Antibody Fv designs against UDP-3-O-(3-hydroxymyristoyl)glucosamine N-acyltransferase

The target was UDP-3-O-(3-hydroxymyristoyl)glucosamine N-acyltransferase from a candidate division WOR-3 bacterium, possibly a single domain of it.

Target sequence (residues written without a prefix): MGQGTKIDCLVHIGHNVKIGKNCIIIAQVGIGGSCKIGNSVILAGQVGVKDHIEIGDNSIVYAKSALFKSIPPNAKYSGIPARPHYEVLRVYSKIWHNAKQ

Starting Fv (heavy chain H: and light chain L:, each numbered sequentially): VH: EVQLQESGPSLVKPSQTLSLTCSVTGDVDLVQRLSWIRKFPGNKLEYMGYIFDDGEKHYHPSLKSRISITRDTSKNQHYLQLSSVTTEDTATYYCANLPLGYWGEGTLVTVSA VL: DIVLTQSPATLSVTPGDSVSLSCRASQSIDQYLHWYQQKSHESPRLLIKYATYLHSGIPSRFSGSGSGTDFTLSINSVETEDFGMYFCQQSYDDTRTFGGGTKLEIK

The predicted pose of the binder on its target:
């Protein structure tokens, strides 16, 4: 557990997890075993992280997302399964546009 | 910083088991996963498999019947065993932590009668 | 079963030239493609992670691009120390296949 990292209530951290410095891990996040969380990572509420993956430094995973694969540094991911956030927003915009027809 | 070093016999006879050790020194806690890779004559690389710090392991399907990757956490050592070797297994063998980019120096193993 | 095809097999250049090396995957691997350099008598050296992210300590003349099936490693103004083998590797699935390599050699 790195210096300055803050962990909220009801967070589950699996075995052999390494967490870097200055992370923010919001309530009800679950982290699978043998994961590496880089420095300055934000895991928003109810994020799920699959075991044996790496989250690169300075990355943000938005609330209620599920990571199934490692993500690069400086990434913003959301969704189930989690993908680059702006791709997810683009897809959802198309879905809601079509629903208004 | 992490240092990786392969060791073991440089010559193995056909049908025997090739056994190699990877010793990890330095910031050993950074090495959550240890992989074995080999380079054949002709500069072709083959990913052989890996082991995580919780014992989870994965082998390349082409080697699955012959390969074993294990570790001893008290010694910070990882082991590769490859059974029933042939001359086709002659290669330079590396241990590596690929996510962080740490590689051993490699060790040439020749399979010859 | 993911095959990575690197081309060309050999690329002959003069120092100062800018070059591009190709890696093509047999199926989409999203951004899970990494580039390595291996000089004679040395261990492989990680250059680029996740198709585009320059590894710490690697000179900025190296860059990566692409996603899905087509990936490119670019070297802007090749230096004499850059000659050697270049390999791509996928981490999309657990086979973690390497490409066949491109030899970068002096013309």

All structures and changes in binding were computed predictions, not laboratory measurements.

The first design, L:p.Tyr32Ser, underperformed the starting Fv in silico by a wide margin. In CDR-L1, L:Tyr32 had rested against the target's Lys69 and hydrogen bonded to the backbone of Ser70. The serine design could not be placed reliably on the target, so its contacts were unknown. Serine keeps a hydroxyl but probably lacked the reach and ring surface for these roles. The starting Fv remained the working design.

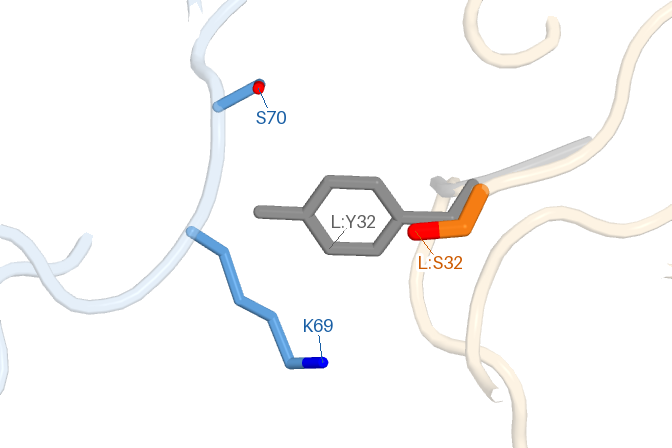
L:p.Tyr32Ser laid onto the earlier pose near Lys69 and Ser70, with the old side chain gray, the new one orange and target residues blue. Dashes in these pictures mark polar contacts in a single prediction; the description keeps to bonds found in a majority of the models.

H:p.Gln32Asp/L:p.Tyr53Val fell far below the working design in silico. H:Gln32 in CDR-H1 had hydrogen bonded to the backbone of Asn16 and Cys35 and lain against Lys18, while L:Tyr53 in CDR-L2 had covered Pro72 and Pro73. Aspartate is shorter than glutamine and has no amide donor, and valine offers much less surface than tyrosine. No dependable pose emerged, and either replacement could have been responsible.

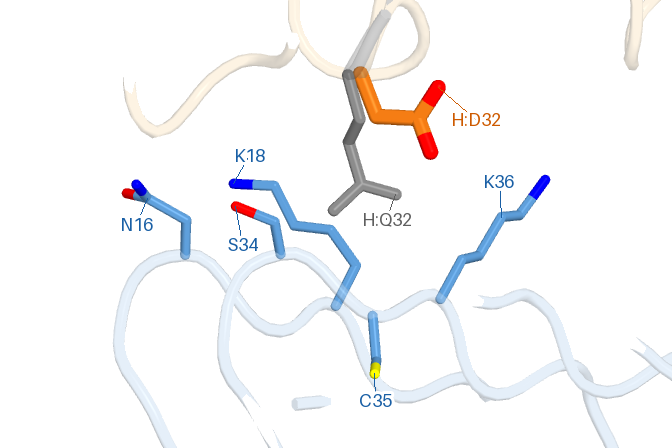
H:p.Gln32Asp superimposed on the earlier pose beside target Asn16, Lys18 and Cys35.

H:p.Gln32Phe/H:p.Asp53Tyr/H:p.Glu56Tyr/L:p.Tyr53Phe also underperformed heavily in silico. In CDR-H2, H:Asp53 had touched Asn16 and hydrogen bonded to Ser34, and H:Glu56 had leaned on His52. Aromatic rings at heavy positions 32 and 53 may have crowded a patch suited to smaller polar groups, while L:Tyr53 lost its hydroxyl. The binding mode was uncertain, and the effects could not be separated.

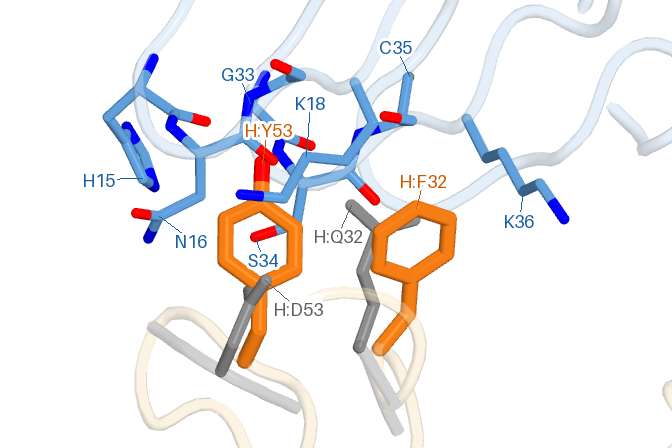
H:p.Gln32Phe and H:p.Asp53Tyr laid onto the earlier pose around target Asn16, Lys18, Ser34 and Cys35.

L:p.Tyr53Met on its own underperformed sharply in silico. The contact of L:Tyr53 with Pro72 and Pro73 gave way to a complex that could not be modelled with confidence. Proline rings pack well against flat aromatic faces, and a flexible methionine, with neither ring nor hydroxyl, was presumably a poor substitute despite being hydrophobic.

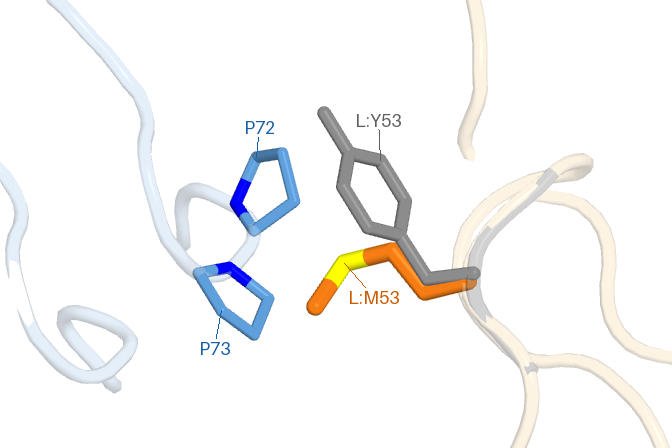
L:p.Tyr53Met overlaid on the earlier pose next to target Pro72 and Pro73.

With L:p.Tyr32Trp, the Fv again underperformed greatly in silico. Tryptophan retained aromatic surface that might have met Lys69, but it is bulkier and holds its hydrogen-bond donor in a different place. No reliable pose was found. Together with the serine result, this suggested that Lys69 and the Ser70 backbone called for tyrosine's particular shape and hydroxyl position.

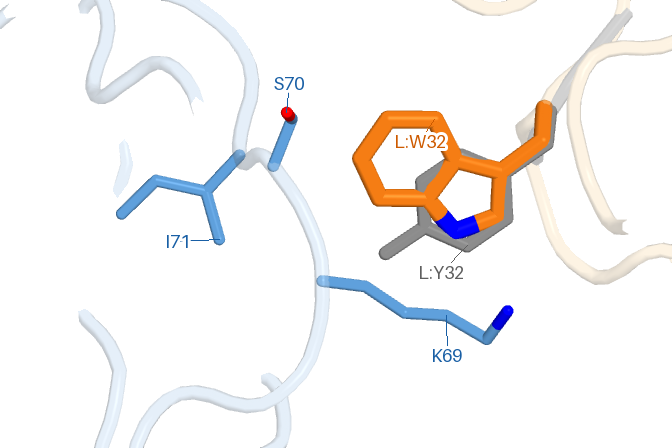
L:p.Tyr32Trp laid onto the earlier pose beside target Lys69, Ser70 and Ile71.

L:p.Asp30Glu outperformed the starting Fv in silico. The aspartate in CDR-L1 had made no lasting contact, whereas the glutamate formed a salt bridge with Arg83. An extra methylene apparently brought the same negative charge within reach of the arginine. The gain came even though L:Tyr50 lost its contact with Ile71, and this became the working design.

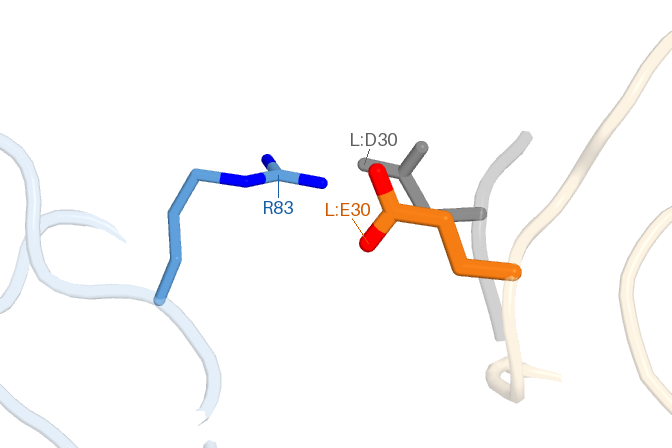
L:p.Asp30Glu shown with target Arg83.

L:p.Tyr50Lys/L:p.Tyr53His/L:p.Ser91Ala/L:p.Tyr92Phe substantially underperformed the new working design in silico. In CDR-L2, L:Tyr50 had lain on Pro72, and L:Tyr53 had covered both prolines, by now also hydrogen bonding to the Pro73 backbone. In CDR-L3, L:Ser91 had no stable contact, and L:Tyr92 bonded to Lys69 through its own backbone, which phenylalanine could in principle still do. Losing both tyrosines over the prolines was thus a plausible cause, but no trustworthy pose was available to check it.

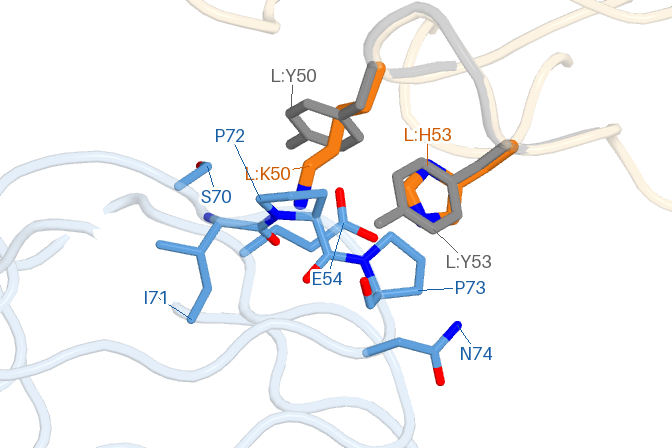
L:p.Tyr50Lys and L:p.Tyr53His superimposed on the earlier pose near target Ile71, Pro72 and Pro73.

The pair H:p.Asp29Glu/H:p.Pro99Ser outperformed the working design in silico. In CDR-H1, H:Asp29 had only grazed Lys18, and the longer glutamate made a salt bridge with it. In CDR-H3, H:Pro99 had just brushed Glu54, and serine supplied a hydrogen bond to it, something proline cannot donate. Each replacement turned a marginal contact into a polar pairing, although their separate contributions were not tested. Both were carried into the working design.

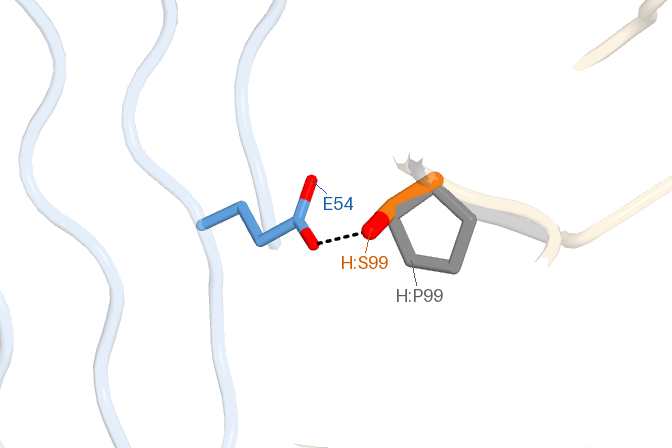
H:p.Pro99Ser shown with target Glu54.

H:p.Gln32His/H:p.Glu56Tyr underperformed in silico. The histidine kept none of glutamine's contacts with Asn16, Cys35 and Lys18 and found no stable alternative. H:Tyr56 lay against His52, as the glutamate had. Nearby, H:Asp53 exchanged its packing on Asn16 for a hydrogen bond to that residue and lost its bond to Ser34. The loss of glutamine's backbone bonds seemed a likely cost, though the pair did not isolate it.

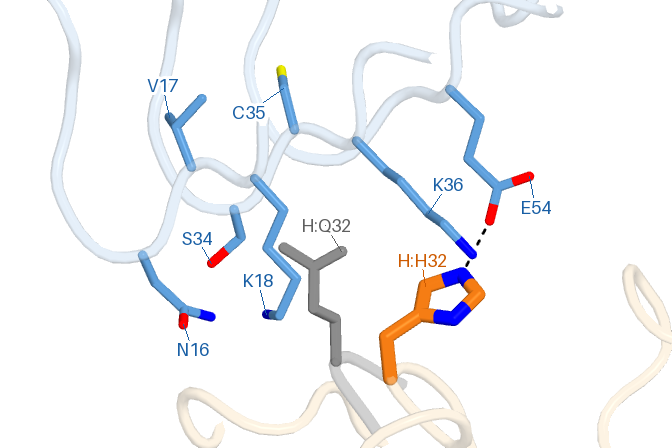
H:p.Gln32His among target Asn16, Lys18, Cys35 and Glu54.

For H:p.Gln32Phe/H:p.Ser99Asn/L:p.Gln31Tyr/L:p.Tyr92Phe, the in silico result was severe underperformance. These replacements removed the amide that had bonded to the Asn16 and Cys35 backbone and altered the hydrogen-bond partner of Glu54. They also displaced L:Gln31 of CDR-L1, which had touched Pro72 and hydrogen bonded to Tyr77, and took the hydroxyl from L:Tyr92 beside Lys69. With so many polar groups changed and the pose uncertain, no single cause could be assigned.

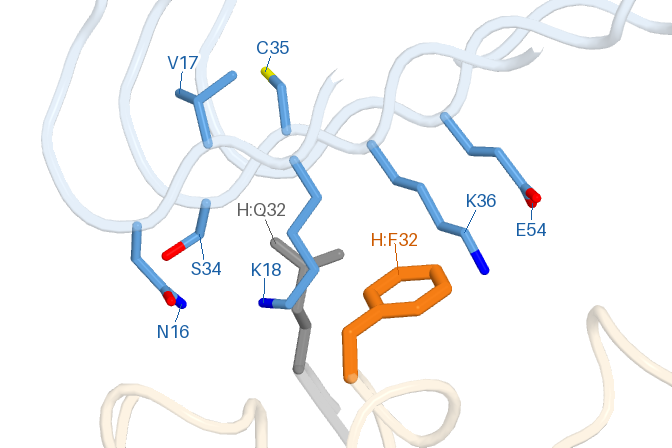
H:p.Gln32Phe shown with target Asn16, Lys18 and Cys35.

Tested alone, H:p.Gln32His underperformed the working design in silico. This time the histidine packed against Glu54 and hydrogen bonded to it, in place of glutamine's contacts with Asn16, Cys35 and Lys18. The new bond evidently did not compensate. A flexible amide that can both donate and accept hydrogen bonds probably matched the exposed target backbone better than a rigid imidazole.

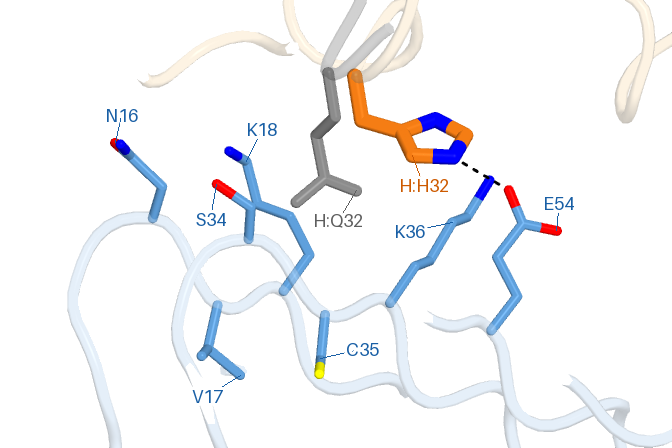
H:p.Gln32His with target Asn16, Lys18, Cys35 and Glu54.

The single replacement H:p.Glu56Tyr likewise underperformed in silico. Tyrosine preserved the packing on His52, but contacts shifted elsewhere. H:Asp53 gave up its packing on Asn16 for a hydrogen bond to it and a salt bridge with Lys18, while H:Gln32 lost its bonds to the Asn16 and Cys35 backbone. In this sequence, the cost may have come from the disturbed glutamine more than from the ring's own contact. H:Glu56 stayed in the working design.

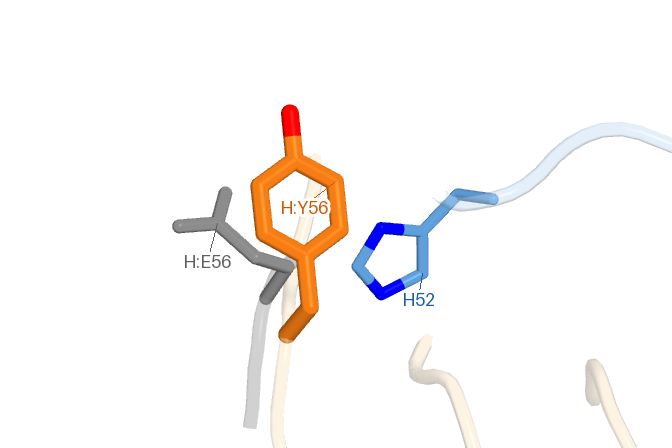
H:p.Glu56Tyr beside target His52.

H:p.Asp53Leu/H:p.Ser99Asn/L:p.Tyr32Asp/L:p.Tyr53Asp underperformed by a large margin in silico. Leucine could not reproduce the hydrogen bond from H:Asp53 to Ser34, and asparagine changed the group facing Glu54. Short, charged aspartates replaced the tyrosines that had covered Lys69, Ser70, Pro72 and Pro73 and bonded to the backbone there. The complex was not confidently placed. Each tyrosine had already proved sensitive alone, but the responsibility here could not be divided.

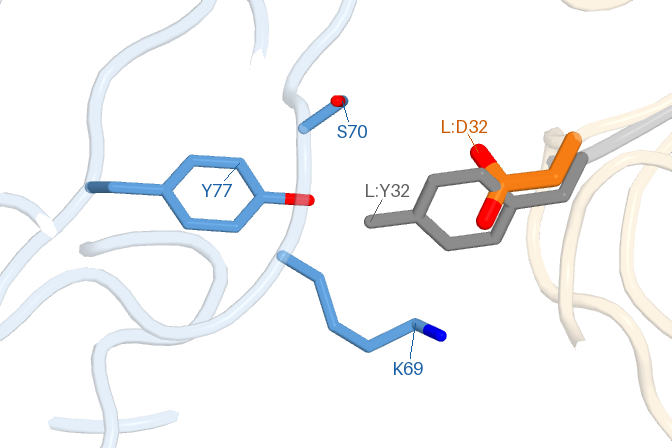
L:p.Tyr32Asp laid onto the earlier pose near target Lys69, Ser70 and Tyr77.

In silico, L:p.Glu30Pro underperformed markedly. It removed the carboxylate that had paired with Arg83, and no dependable pose remained. The original aspartate had supported a defined interface without that salt bridge, so the missing bridge was probably only part of the reason. Proline may also have distorted CDR-L1, which carries L:Gln31 and L:Tyr32 immediately afterward.

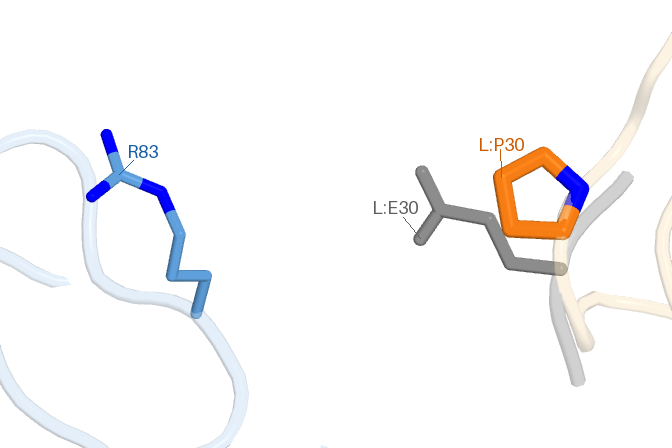
L:p.Glu30Pro shown with target Arg83.

H:p.Gln32Glu/H:p.Phe52Leu/H:p.Asp53Asn/L:p.Glu30Trp strongly underperformed in silico. Glutamate kept the length of H:Gln32 but lost its amide donor, and leucine removed the CDR-H2 ring that had lain on His52. Asparagine neutralized H:Asp53 beside Asn16 and Ser34, and tryptophan could not form the salt bridge with Arg83. Any of these might have mattered, and the uncertain pose did not distinguish among them.

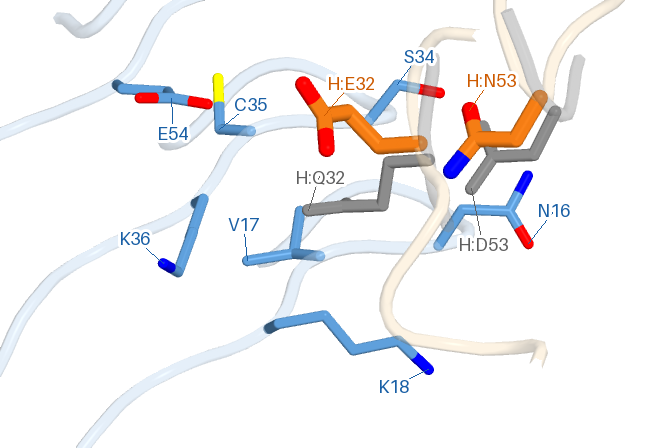
H:p.Gln32Glu and H:p.Asp53Asn overlaid on the earlier pose around target Asn16, Lys18, Ser34 and Cys35.

L:p.Tyr32Thr left the Fv far behind the working design in silico. The tyrosine had packed against Lys69 and Ser70 and bonded to the Ser70 backbone, whereas the threonine design had no well-defined binding mode. As with serine, a hydroxyl on a short side chain was apparently not enough. Given the tryptophan result, the position seemed to need the ring and its terminal hydroxyl together.

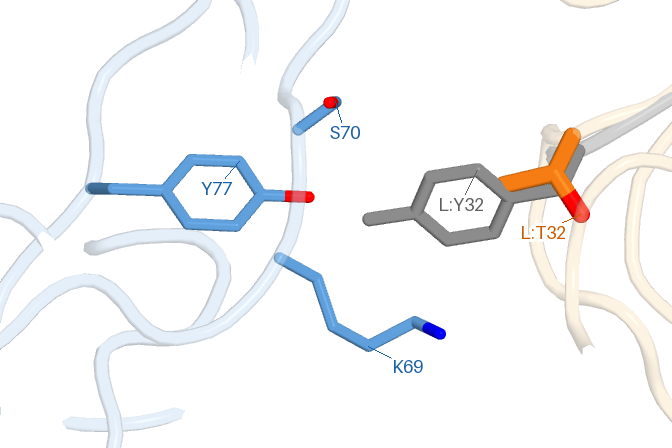
L:p.Tyr32Thr laid onto the earlier pose beside target Lys69, Ser70 and Tyr77.

H:p.Leu30Gly/H:p.Glu56Tyr/L:p.Ala51Val/L:p.Thr95Val outperformed the working design in silico and replaced it. H:Tyr56 packed on His52, as glutamate had. The other positions, in CDR-H1, CDR-L2 and CDR-L3 respectively, made no persistent target contact before or after, so the contacts did not explain the gain. H:p.Glu56Tyr had underperformed alone, but here H:Gln32 kept its backbone bonds. The accompanying replacements may have adjusted the loops to accommodate the ring, though none was tested separately.

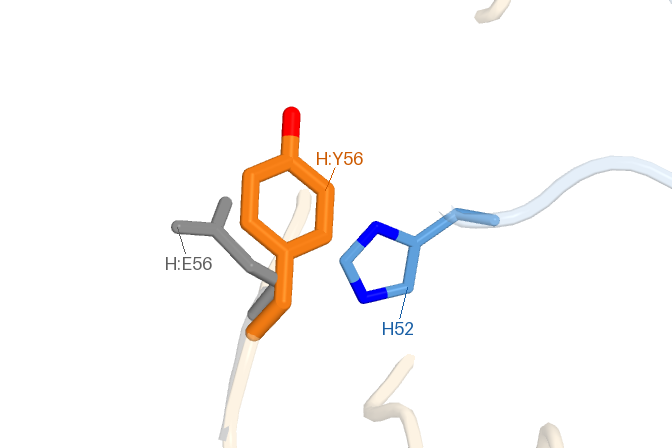
H:p.Glu56Tyr next to target His52.

This design was the best overall, far outperforming the starting Fv in silico with a confidently predicted interface. It carried H:p.Asp29Glu/H:p.Leu30Gly/H:p.Glu56Tyr/H:p.Pro99Ser and L:p.Asp30Glu/L:p.Ala51Val/L:p.Thr95Val.

Final Fv: VH: EVQLQESGPSLVKPSQTLSLTCSVTGDVEGVQRLSWIRKFPGNKLEYMGYIFDDGYKHYHPSLKSRISITRDTSKNQHYLQLSSVTTEDTATYYCANLSLGYWGEGTLVTVSA VL: DIVLTQSPATLSVTPGDSVSLSCRASQSIEQYLHWYQQKSHESPRLLIKYVTYLHSGIPSRFSGSGSGTDFTLSINSVETEDFGMYFCQQSYDDVRTFGGGTKLEIK

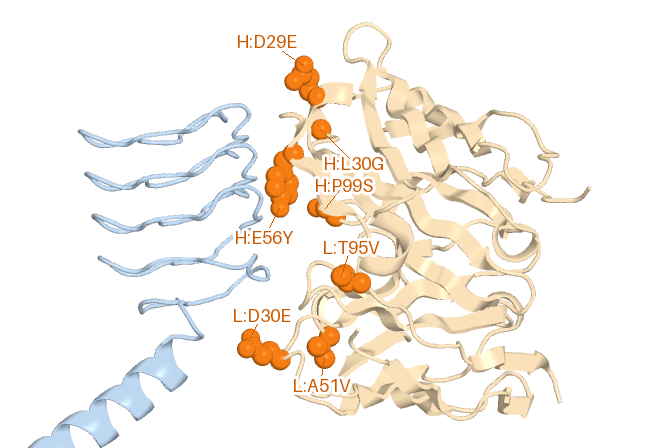
The whole final complex, with the target pale blue, the binder pale orange and side chains that differ from the start as orange spheres.

Against this target's loops, the predictions favored a light chain that laid tyrosines along the stretch from Lys69 to Pro73. L:Tyr32 covered Lys69 and bonded to the Ser70 backbone, and L:Tyr53 covered Pro72 and Pro73 and bonded to the Pro73 backbone. Single replacements gave direct support for both. L:Tyr50 on Pro72, L:Tyr92 on Lys69 and L:Gln31 bonded to Tyr77 completed this side, but were changed only in combinations.

On the heavy chain, the predictions favored glutamine at H:32 for the Asn16 and Cys35 backbone. The final model also placed H:Asp53 against Asn16 and Ser34, H:Asp54 (never varied) in hydrogen bonds with Ser34 and His52, and the rings of H:Phe52 and H:Tyr56 against His52. Predicted gains came with side chains that reached nearby charges: glutamate at L:30 for Arg83 and, as a pair, glutamate at H:29 for Lys18 and serine at H:99 for Glu54.

The predictions argued against smaller or bulkier substitutes for L:Tyr32, a flexible hydrophobe in place of L:Tyr53, proline at L:30, and tyrosine at H:56 without its accompanying replacements. Every design that replaced H:Gln32 or cost it its backbone bonds underperformed, even when new polar contacts appeared. The favored binder kept that glutamine and the light-chain tyrosines in place and added polar pairings around them.